Designing a nanobody against Staphylococcus haemolyticus heme oxygenase

The target is the staphylobilin-producing heme oxygenase of Staphylococcus haemolyticus, an enzyme that breaks down heme.

Target sequence: MFVVTNRITVKKGFAEKMAPRFTKGGKIEALQGFHKIEVWKVTRDHENEDMYVNTWWETEKDFEAWTKSDAFKEAHQNRDKTSSESSPVISSEIVKATVLSTLN

Starting binder, a 123-residue nanobody: EVQLVESGGGLVQPGGSLRLSCAASGFTSEDYDDSWVRQAPGKGLEWVAVIFKYSESTDYVDSVKGRFTISRDNAKKSLYLQMNSLRAEDTAVYYCAREGLFSGAFGGGSVVRGQGTLVTVSS

Structure prediction before any mutation:
Amino acid sequence: MFVVTNRITVKKGFAEKMAPRFTKGGKIEALQGFHKIEVWKVTRDHENEDMYVNTWWETEKDFEAWTKSDAFKEAHQNRDKTSSESSPVISSEIVKATVLSTLN
Amino acid sequence: EVQLVESGGGLVQPGGSLRLSCAASGFTSEDYDDSWVRQAPGKGLEWVAVIFKYSESTDYVDSVKGRFTISRDNAKKSLYLQMNSLRAEDTAVYYCAREGLFSGAFGGGSVVRGQGTLVTVSS
């Protein structure tokens, strides 16, 4: 099991308004090797809010195949990168991990 | 090729109104959140308004709440900003921006932004 976490910092008050955009698009659930997506709001008292967009994949190759898809390319098509002054997203960071153990 | 084109800017007196338009072309998906941002002379970009597709909500920077209204017409592929009770501090180049919606690990998605339209509020 391969996990990808996108750590997103957004302007205060926007995490809950933005969260549906990551789960209601309907495009990722049909992809090979996709297991689950969860959107977390990090619980801390800051001027900005942190969100974690977590996806579980069968393999890293399944995740990489998604990053090459037409849906992914369209969503990441841009002429300027996101900045704090031009959208509610301030910054983001991708973290990739392999699951070593699980208790169910 | 994706493109956003703003129009409707101009010179207006304080207390006046303008309606900005943003025409979108070349997009193959209808899954977008759209926003207006502005840049006052000598200042950085300021987010002004956003319309969220899936939560069907809007929000505004506090300084324009009650005066500005963002709307979207998907059939015309157009985004609008109705600006009422304009003030001198609203003088800026206004840009529309579109962020592609995607379900997945890459958040903070790509932003397409137009060339801007100048709004000058002066007596």

The site on the target spans helix residues such as F14, K17, R21, F22, F63, W66 and F72, strand residues such as N6, V53, T55 and I94, and loops carrying K11, K24, R79 and S86. Numbering is sequential along each chain and follows no antibody scheme. All structures and binding outcomes here are computed, not measured. Each design is made from and compared with the best so far, called the working design.

1. What is your verdict on S110G: a help, a hindrance, or neither for predicted binding? Neither, really. In the binder's CDR3, S110 rests against target H76 and Q77 and hydrogen-bonds to the backbones of A75 and Q77. Glycine only grazes Q77, and the binder shifts, picking up contacts elsewhere that may offset the loss. The starting sequence remains the working design.

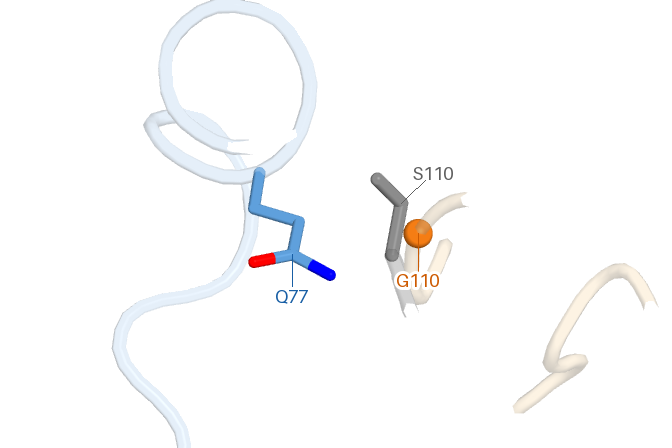
S110G near target Q77, with the old binder overlaid on the new pose, the old side chain in gray, the new residue in orange and target residues in blue. These views use one predicted model apiece and draw its polar contacts as dashes; the text goes by what most predictions agree on, which may be fewer bonds.

2. Should the combination of Y32M, E99W and G109Y be avoided? Not necessarily; it is predicted to be neutral. In CDR3, W99 gives up a salt bridge to target R21 and lies against M18, S87 and P88. Y109 trades a backbone hydrogen bond with target T82 for contact with S83, S84 and V89, while M32 in CDR1 merely brushes R21. The pose shifts, and added packing may balance the lost charge pair. Nothing is kept.

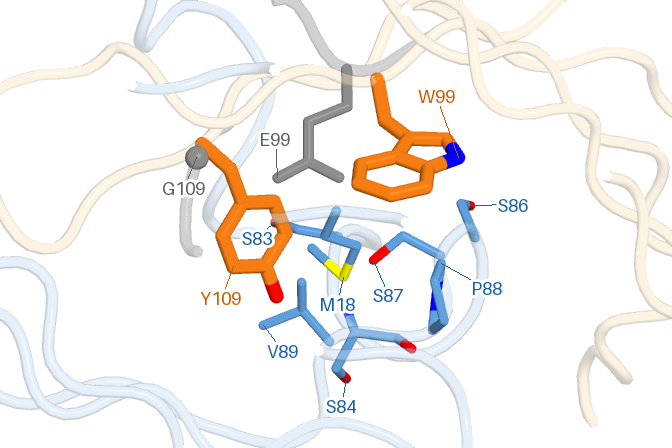
G109Y and E99W with target M18, S83, S84, S87, P88 and V89.

3. If G100Y, F106S and G109N went into the binder, would the modelled complex be more or less stable? About equally stable, though the binder cannot be placed reliably. Of these CDR3 residues, G100 has no steady contact, G109 hydrogen-bonds to target T82, and F106 sits among F63, W66, F72 and I94. Serine seems a poor replacement there, so the contacts do not explain the tie. The working design stands.

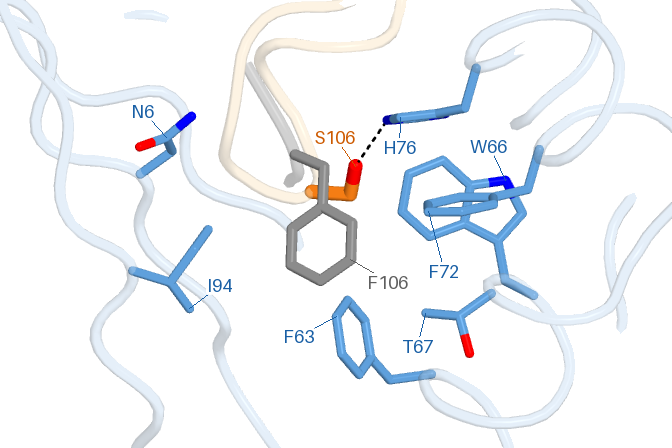
F106S with target F63, W66, F72, H76 and I94.

4. Is Y54Q a help, a hindrance, or neither for predicted binding? A hindrance. The CDR2 tyrosine lies against target P20, K24 and G25, and the glutamine design has no trustworthy pose. A broad ring probably covers the proline and the lysine's carbon chain better than a flexible amide can. Y54 stays.

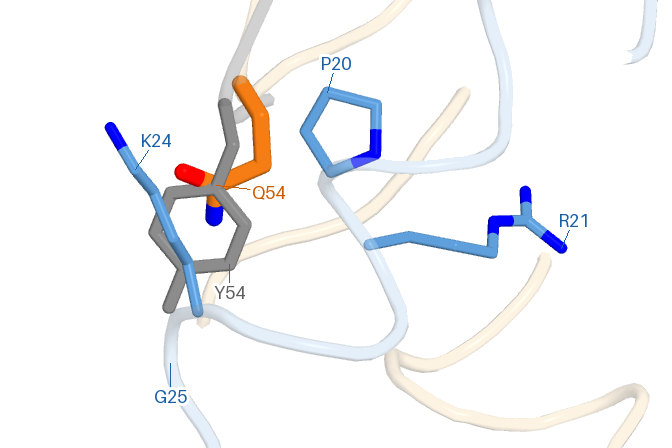
Y54Q with target P20, R21, K24 and G25.

5. Should the set Y54F, L101V and V111D be avoided? Yes, predicted binding drops. It removes the hydroxyl of Y54, shortens the CDR3 leucine touching target R21, and puts a charge where V111 meets target T82. The new arrangement is uncertain, and no single substitution can be blamed. All are discarded.

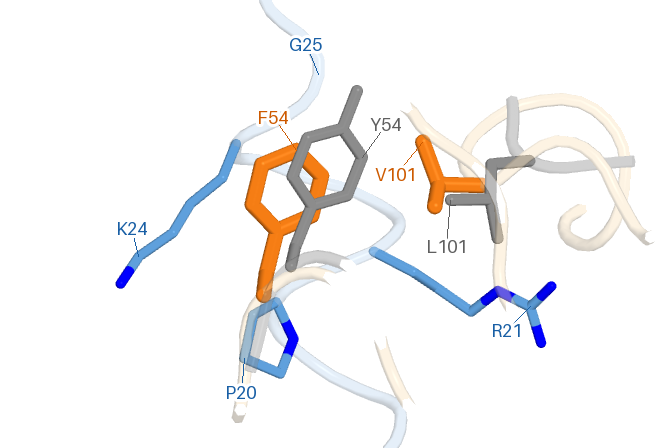
Y54F and L101V with target P20, R21, K24 and G25.

6. With S103P, G104A and G107F, would the modelled complex be more or less stable? More stable. G107 only skims the target, whereas F107 nestles against F63, W66, T67, F72 and I94, a largely hydrophobic patch well suited to a phenyl ring. The pose shifts, and binder F106, the patch's former occupant, now reaches the target's strands at V4, N6, V53 and T55. Position 103 leaves target T23 and I28 for W66, and the A104 backbone hydrogen-bonds to H76. CDR3 plausibly fills the site more fully, but the credit belongs to the group. All three enter the working design.

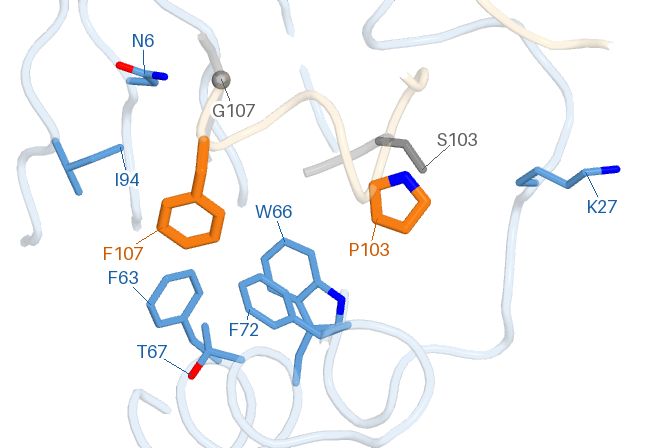
S103P and G107F with target F63, W66, T67, F72 and I94.

7. How would you judge Y54E, G100P and F106M together: help, hindrance, or neither? A large hindrance to predicted binding. The design replaces the tyrosine beside target K24 and G25, puts a rigid proline near R21, and changes the residue lying on the strands. No dependable pose emerges to separate these effects, and the working design is unchanged.

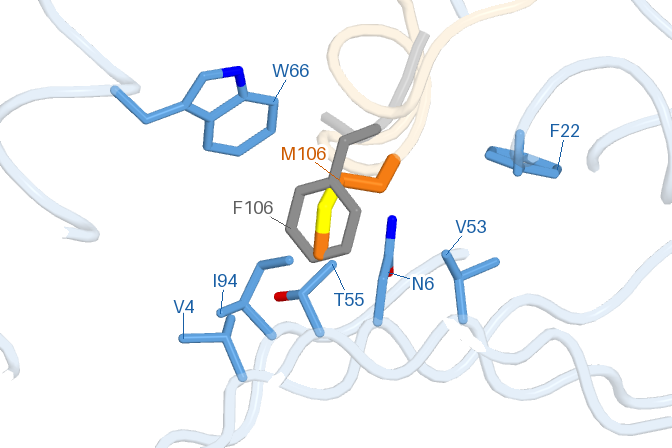
F106M with target V4, N6, V53, T55, W66 and I94.

8. Should a designer avoid combining Y54E, F102G and S110G? Yes, computed binding falls. E54 touches target P20 and forms a salt bridge with K24, but its CDR2 neighbors S55 and S57 lose hold of K17. G102 keeps a backbone hydrogen bond to target R21 while giving up the ring's contacts with F22, F34, I37 and T55, and G110 bonds to R79. A new salt bridge is evidently no guarantee of improvement. The set is dropped.

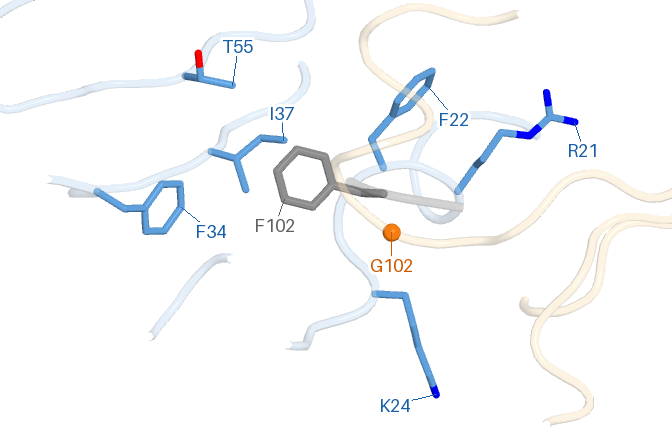
F102G with target R21, F22, F34, I37 and T55.

9. If S110G alone went into the current working design, would the modelled complex be more or less stable? About equally stable. S110 now makes only glancing contact with target A75 and H76. Glycine gains a backbone hydrogen bond to A75, while binder A104 loses its bond to H76. The serine side chain again appears dispensable, but the substitution is not adopted here.

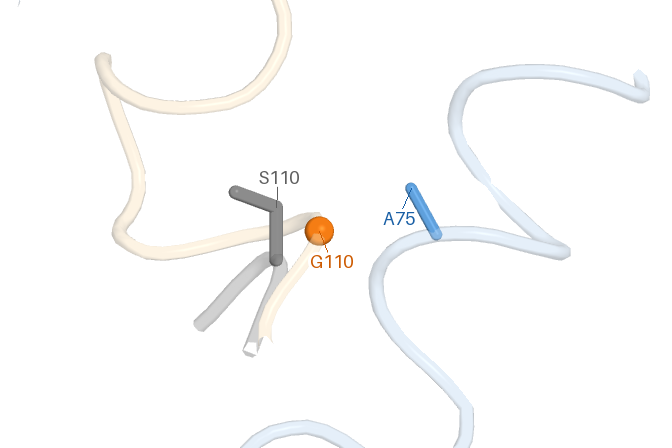
S110G beside target A75, with the old binder overlaid on the new pose.

10. What is your verdict on Y54E, F106M and S110G: a help, a hindrance, or neither? A severe hindrance to predicted binding. The rings facing target K24 and the strands are both replaced, and the binder's placement becomes uncertain. Since S110G alone is neutral, suspicion falls on the other two substitutions or on the combination. The working design holds.

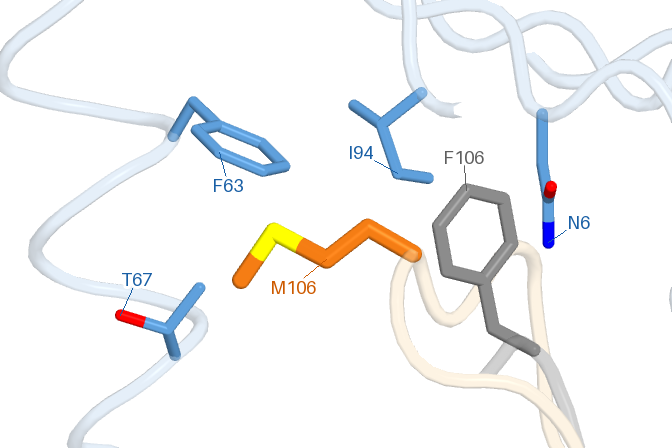
F106M with target N6, F63, T67 and I94, the old binder overlaid on the new pose.

11. Should the combination of F102G, F106M and S110G be avoided? No, it boosts predicted binding. M106 keeps the backbone hydrogen bond to target N6 and the packing against V4, V53 and T55, exchanging W66 and I94 for T5 and F22. G102 loses its ring but bonds to the backbones of both R21 and K24, binder P103 gains contact with I28 and I37, and G110 just brushes A75. A less bulky loop may settle in more easily. All three are carried forward. Designs 8 and 10 each carry Y54E in place of one of these substitutions, which points to it as their likely liability.

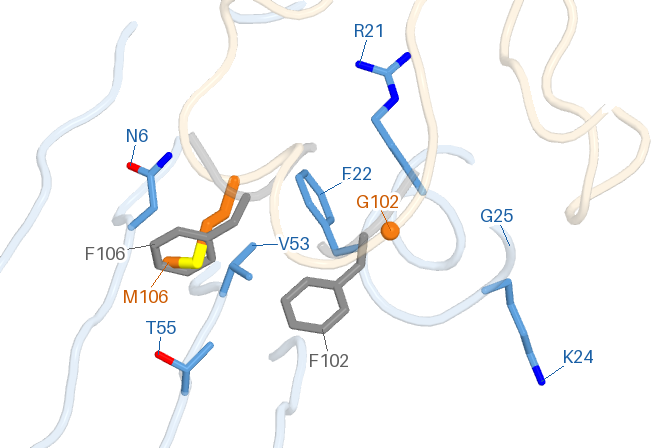
F106M and F102G with target N6, R21, F22, K24, V53 and T55.

12. If F107K went into the binder, would the modelled complex be more or less stable? Far less stable. Lysine still reaches target F72 and I94 but loses the phenylalanine's contacts with F63 and W66, and binder M106 slips off T5 and F22. Putting a charge in this greasy patch while removing the ring is probably costly. F107 stays.

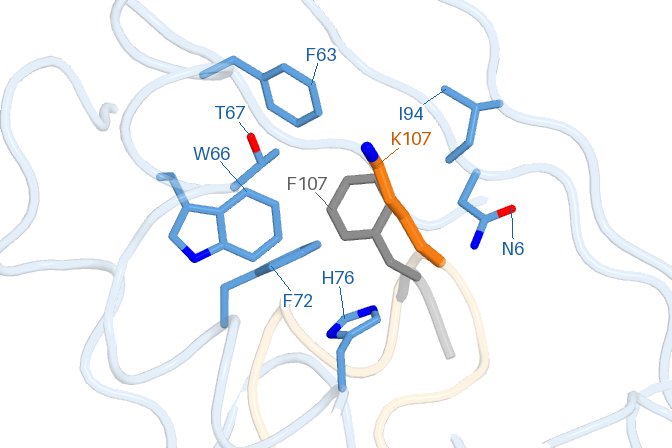
F107K with target F63, W66, F72 and I94.

13. Would you call V111E a help, a hindrance, or neither for predicted binding? Neither. Near the end of CDR3, V111 lightly touches the target loop from N78 to T82, and glutamate instead hydrogen-bonds to S86. That bond may do little more than replace one with water. The substitution is not kept.

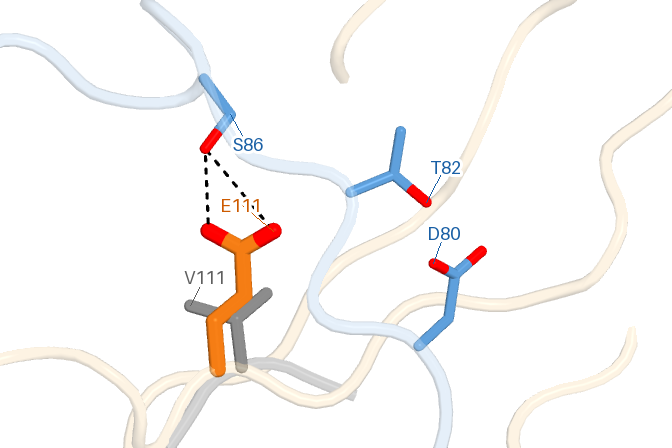
V111E with target D80, T82 and S86.

14. Should the set D31T, P103L and M106H be avoided? Yes, predicted binding drops sharply. D31 in CDR1 scarcely meets the target, but P103 lies against I28, I37 and W66, and M106 covers the strands. Losing proline's rigidity or placing polar histidine on that surface could each hurt, though without a reliable pose both are conjecture. The working design stands.

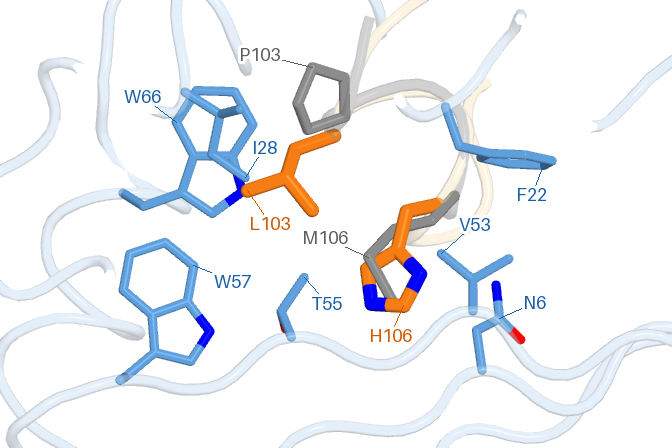
M106H and P103L with target N6, F22, I28, V53, T55 and W66.

15. With S57A, would the modelled complex be more or less stable? Slightly more stable. This CDR2 position touches target K17 as either serine or alanine. Nearby, binder D59 gains a salt bridge to K11 and F52 trades K17 for P88, while W47 loses contact with F14. These mixed changes do not clearly explain the small gain. S57A joins the working design.

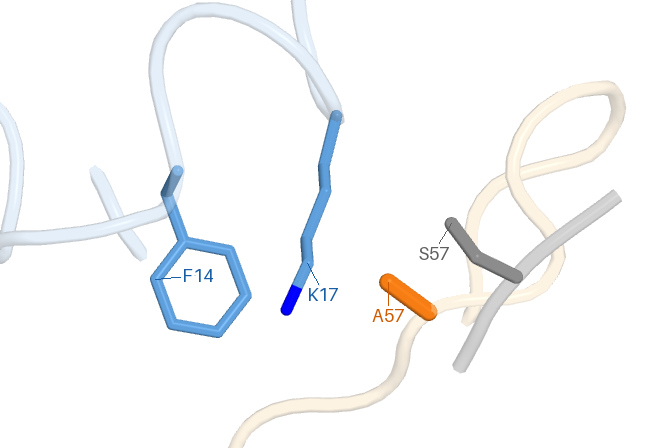
S57A with target F14 and K17.

16. What is your verdict on D59W, A105K and V111D: a help, a hindrance, or neither? A hindrance to predicted binding. In CDR2, W59 adds contact with target P88 but forfeits the K11 salt bridge and a hydrogen bond to S87. In CDR3, K105 loses alanine's contact with R21 and brings a charge beside F22, though it bonds to the A75 backbone, while D111 gains hydrogen bonds to R79 and K81. The altered charges may outweigh the new bonds, but no substitution is isolated, and none is kept.

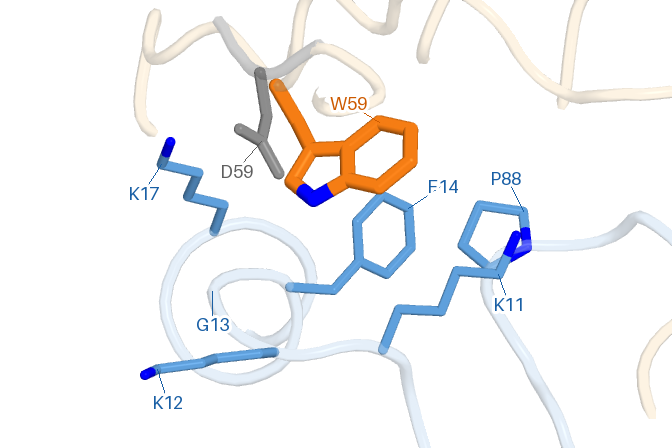
D59W with target K11, F14, K17 and P88, the old binder overlaid on the new pose.

The best overall is design 15, which carries S57A, F102G, S103P, G104A, F106M, G107F and S110G. It is predicted to bind far better than the start, with moderate confidence in its modelled interface.

Final sequence: EVQLVESGGGLVQPGGSLRLSCAASGFTSEDYDDSWVRQAPGKGLEWVAVIFKYSEATDYVDSVKGRFTISRDNAKKSLYLQMNSLRAEDTAVYYCAREGLGPAAMFGGGVVRGQGTLVTVSS

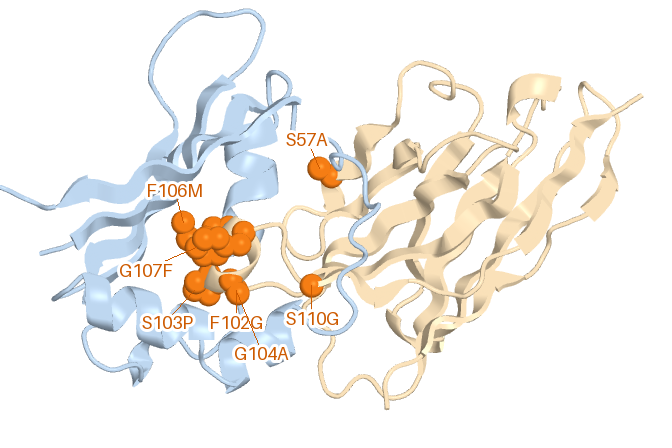
The whole final complex, with the target in pale blue, the binder in pale orange and side chains that differ from the start as orange spheres.

The predictions favor a binder whose CDR3 fills the target's hydrophobic surfaces. The clearest preference there is for phenylalanine at 107, against target F63, W66, F72 and I94. Methionine at 106 on the strands, proline at 103 against I28, I37 and W66, and small residues making backbone hydrogen bonds at 102 and 104 are also favored, though only as parts of combinations.

Outside that core, the predictions favor binder tyrosine 54 against target P20 and K24 and, slightly, alanine 57 beside K17. The best design also pairs binder D33 and E99 with target R21, and D59 with K11, although none of these acids is tested alone. Binder positions 110 and 111 tolerate the single substitutions tried. The main things to avoid are lysine at 107 and replacing Y54, since every design that does either has weaker predicted binding.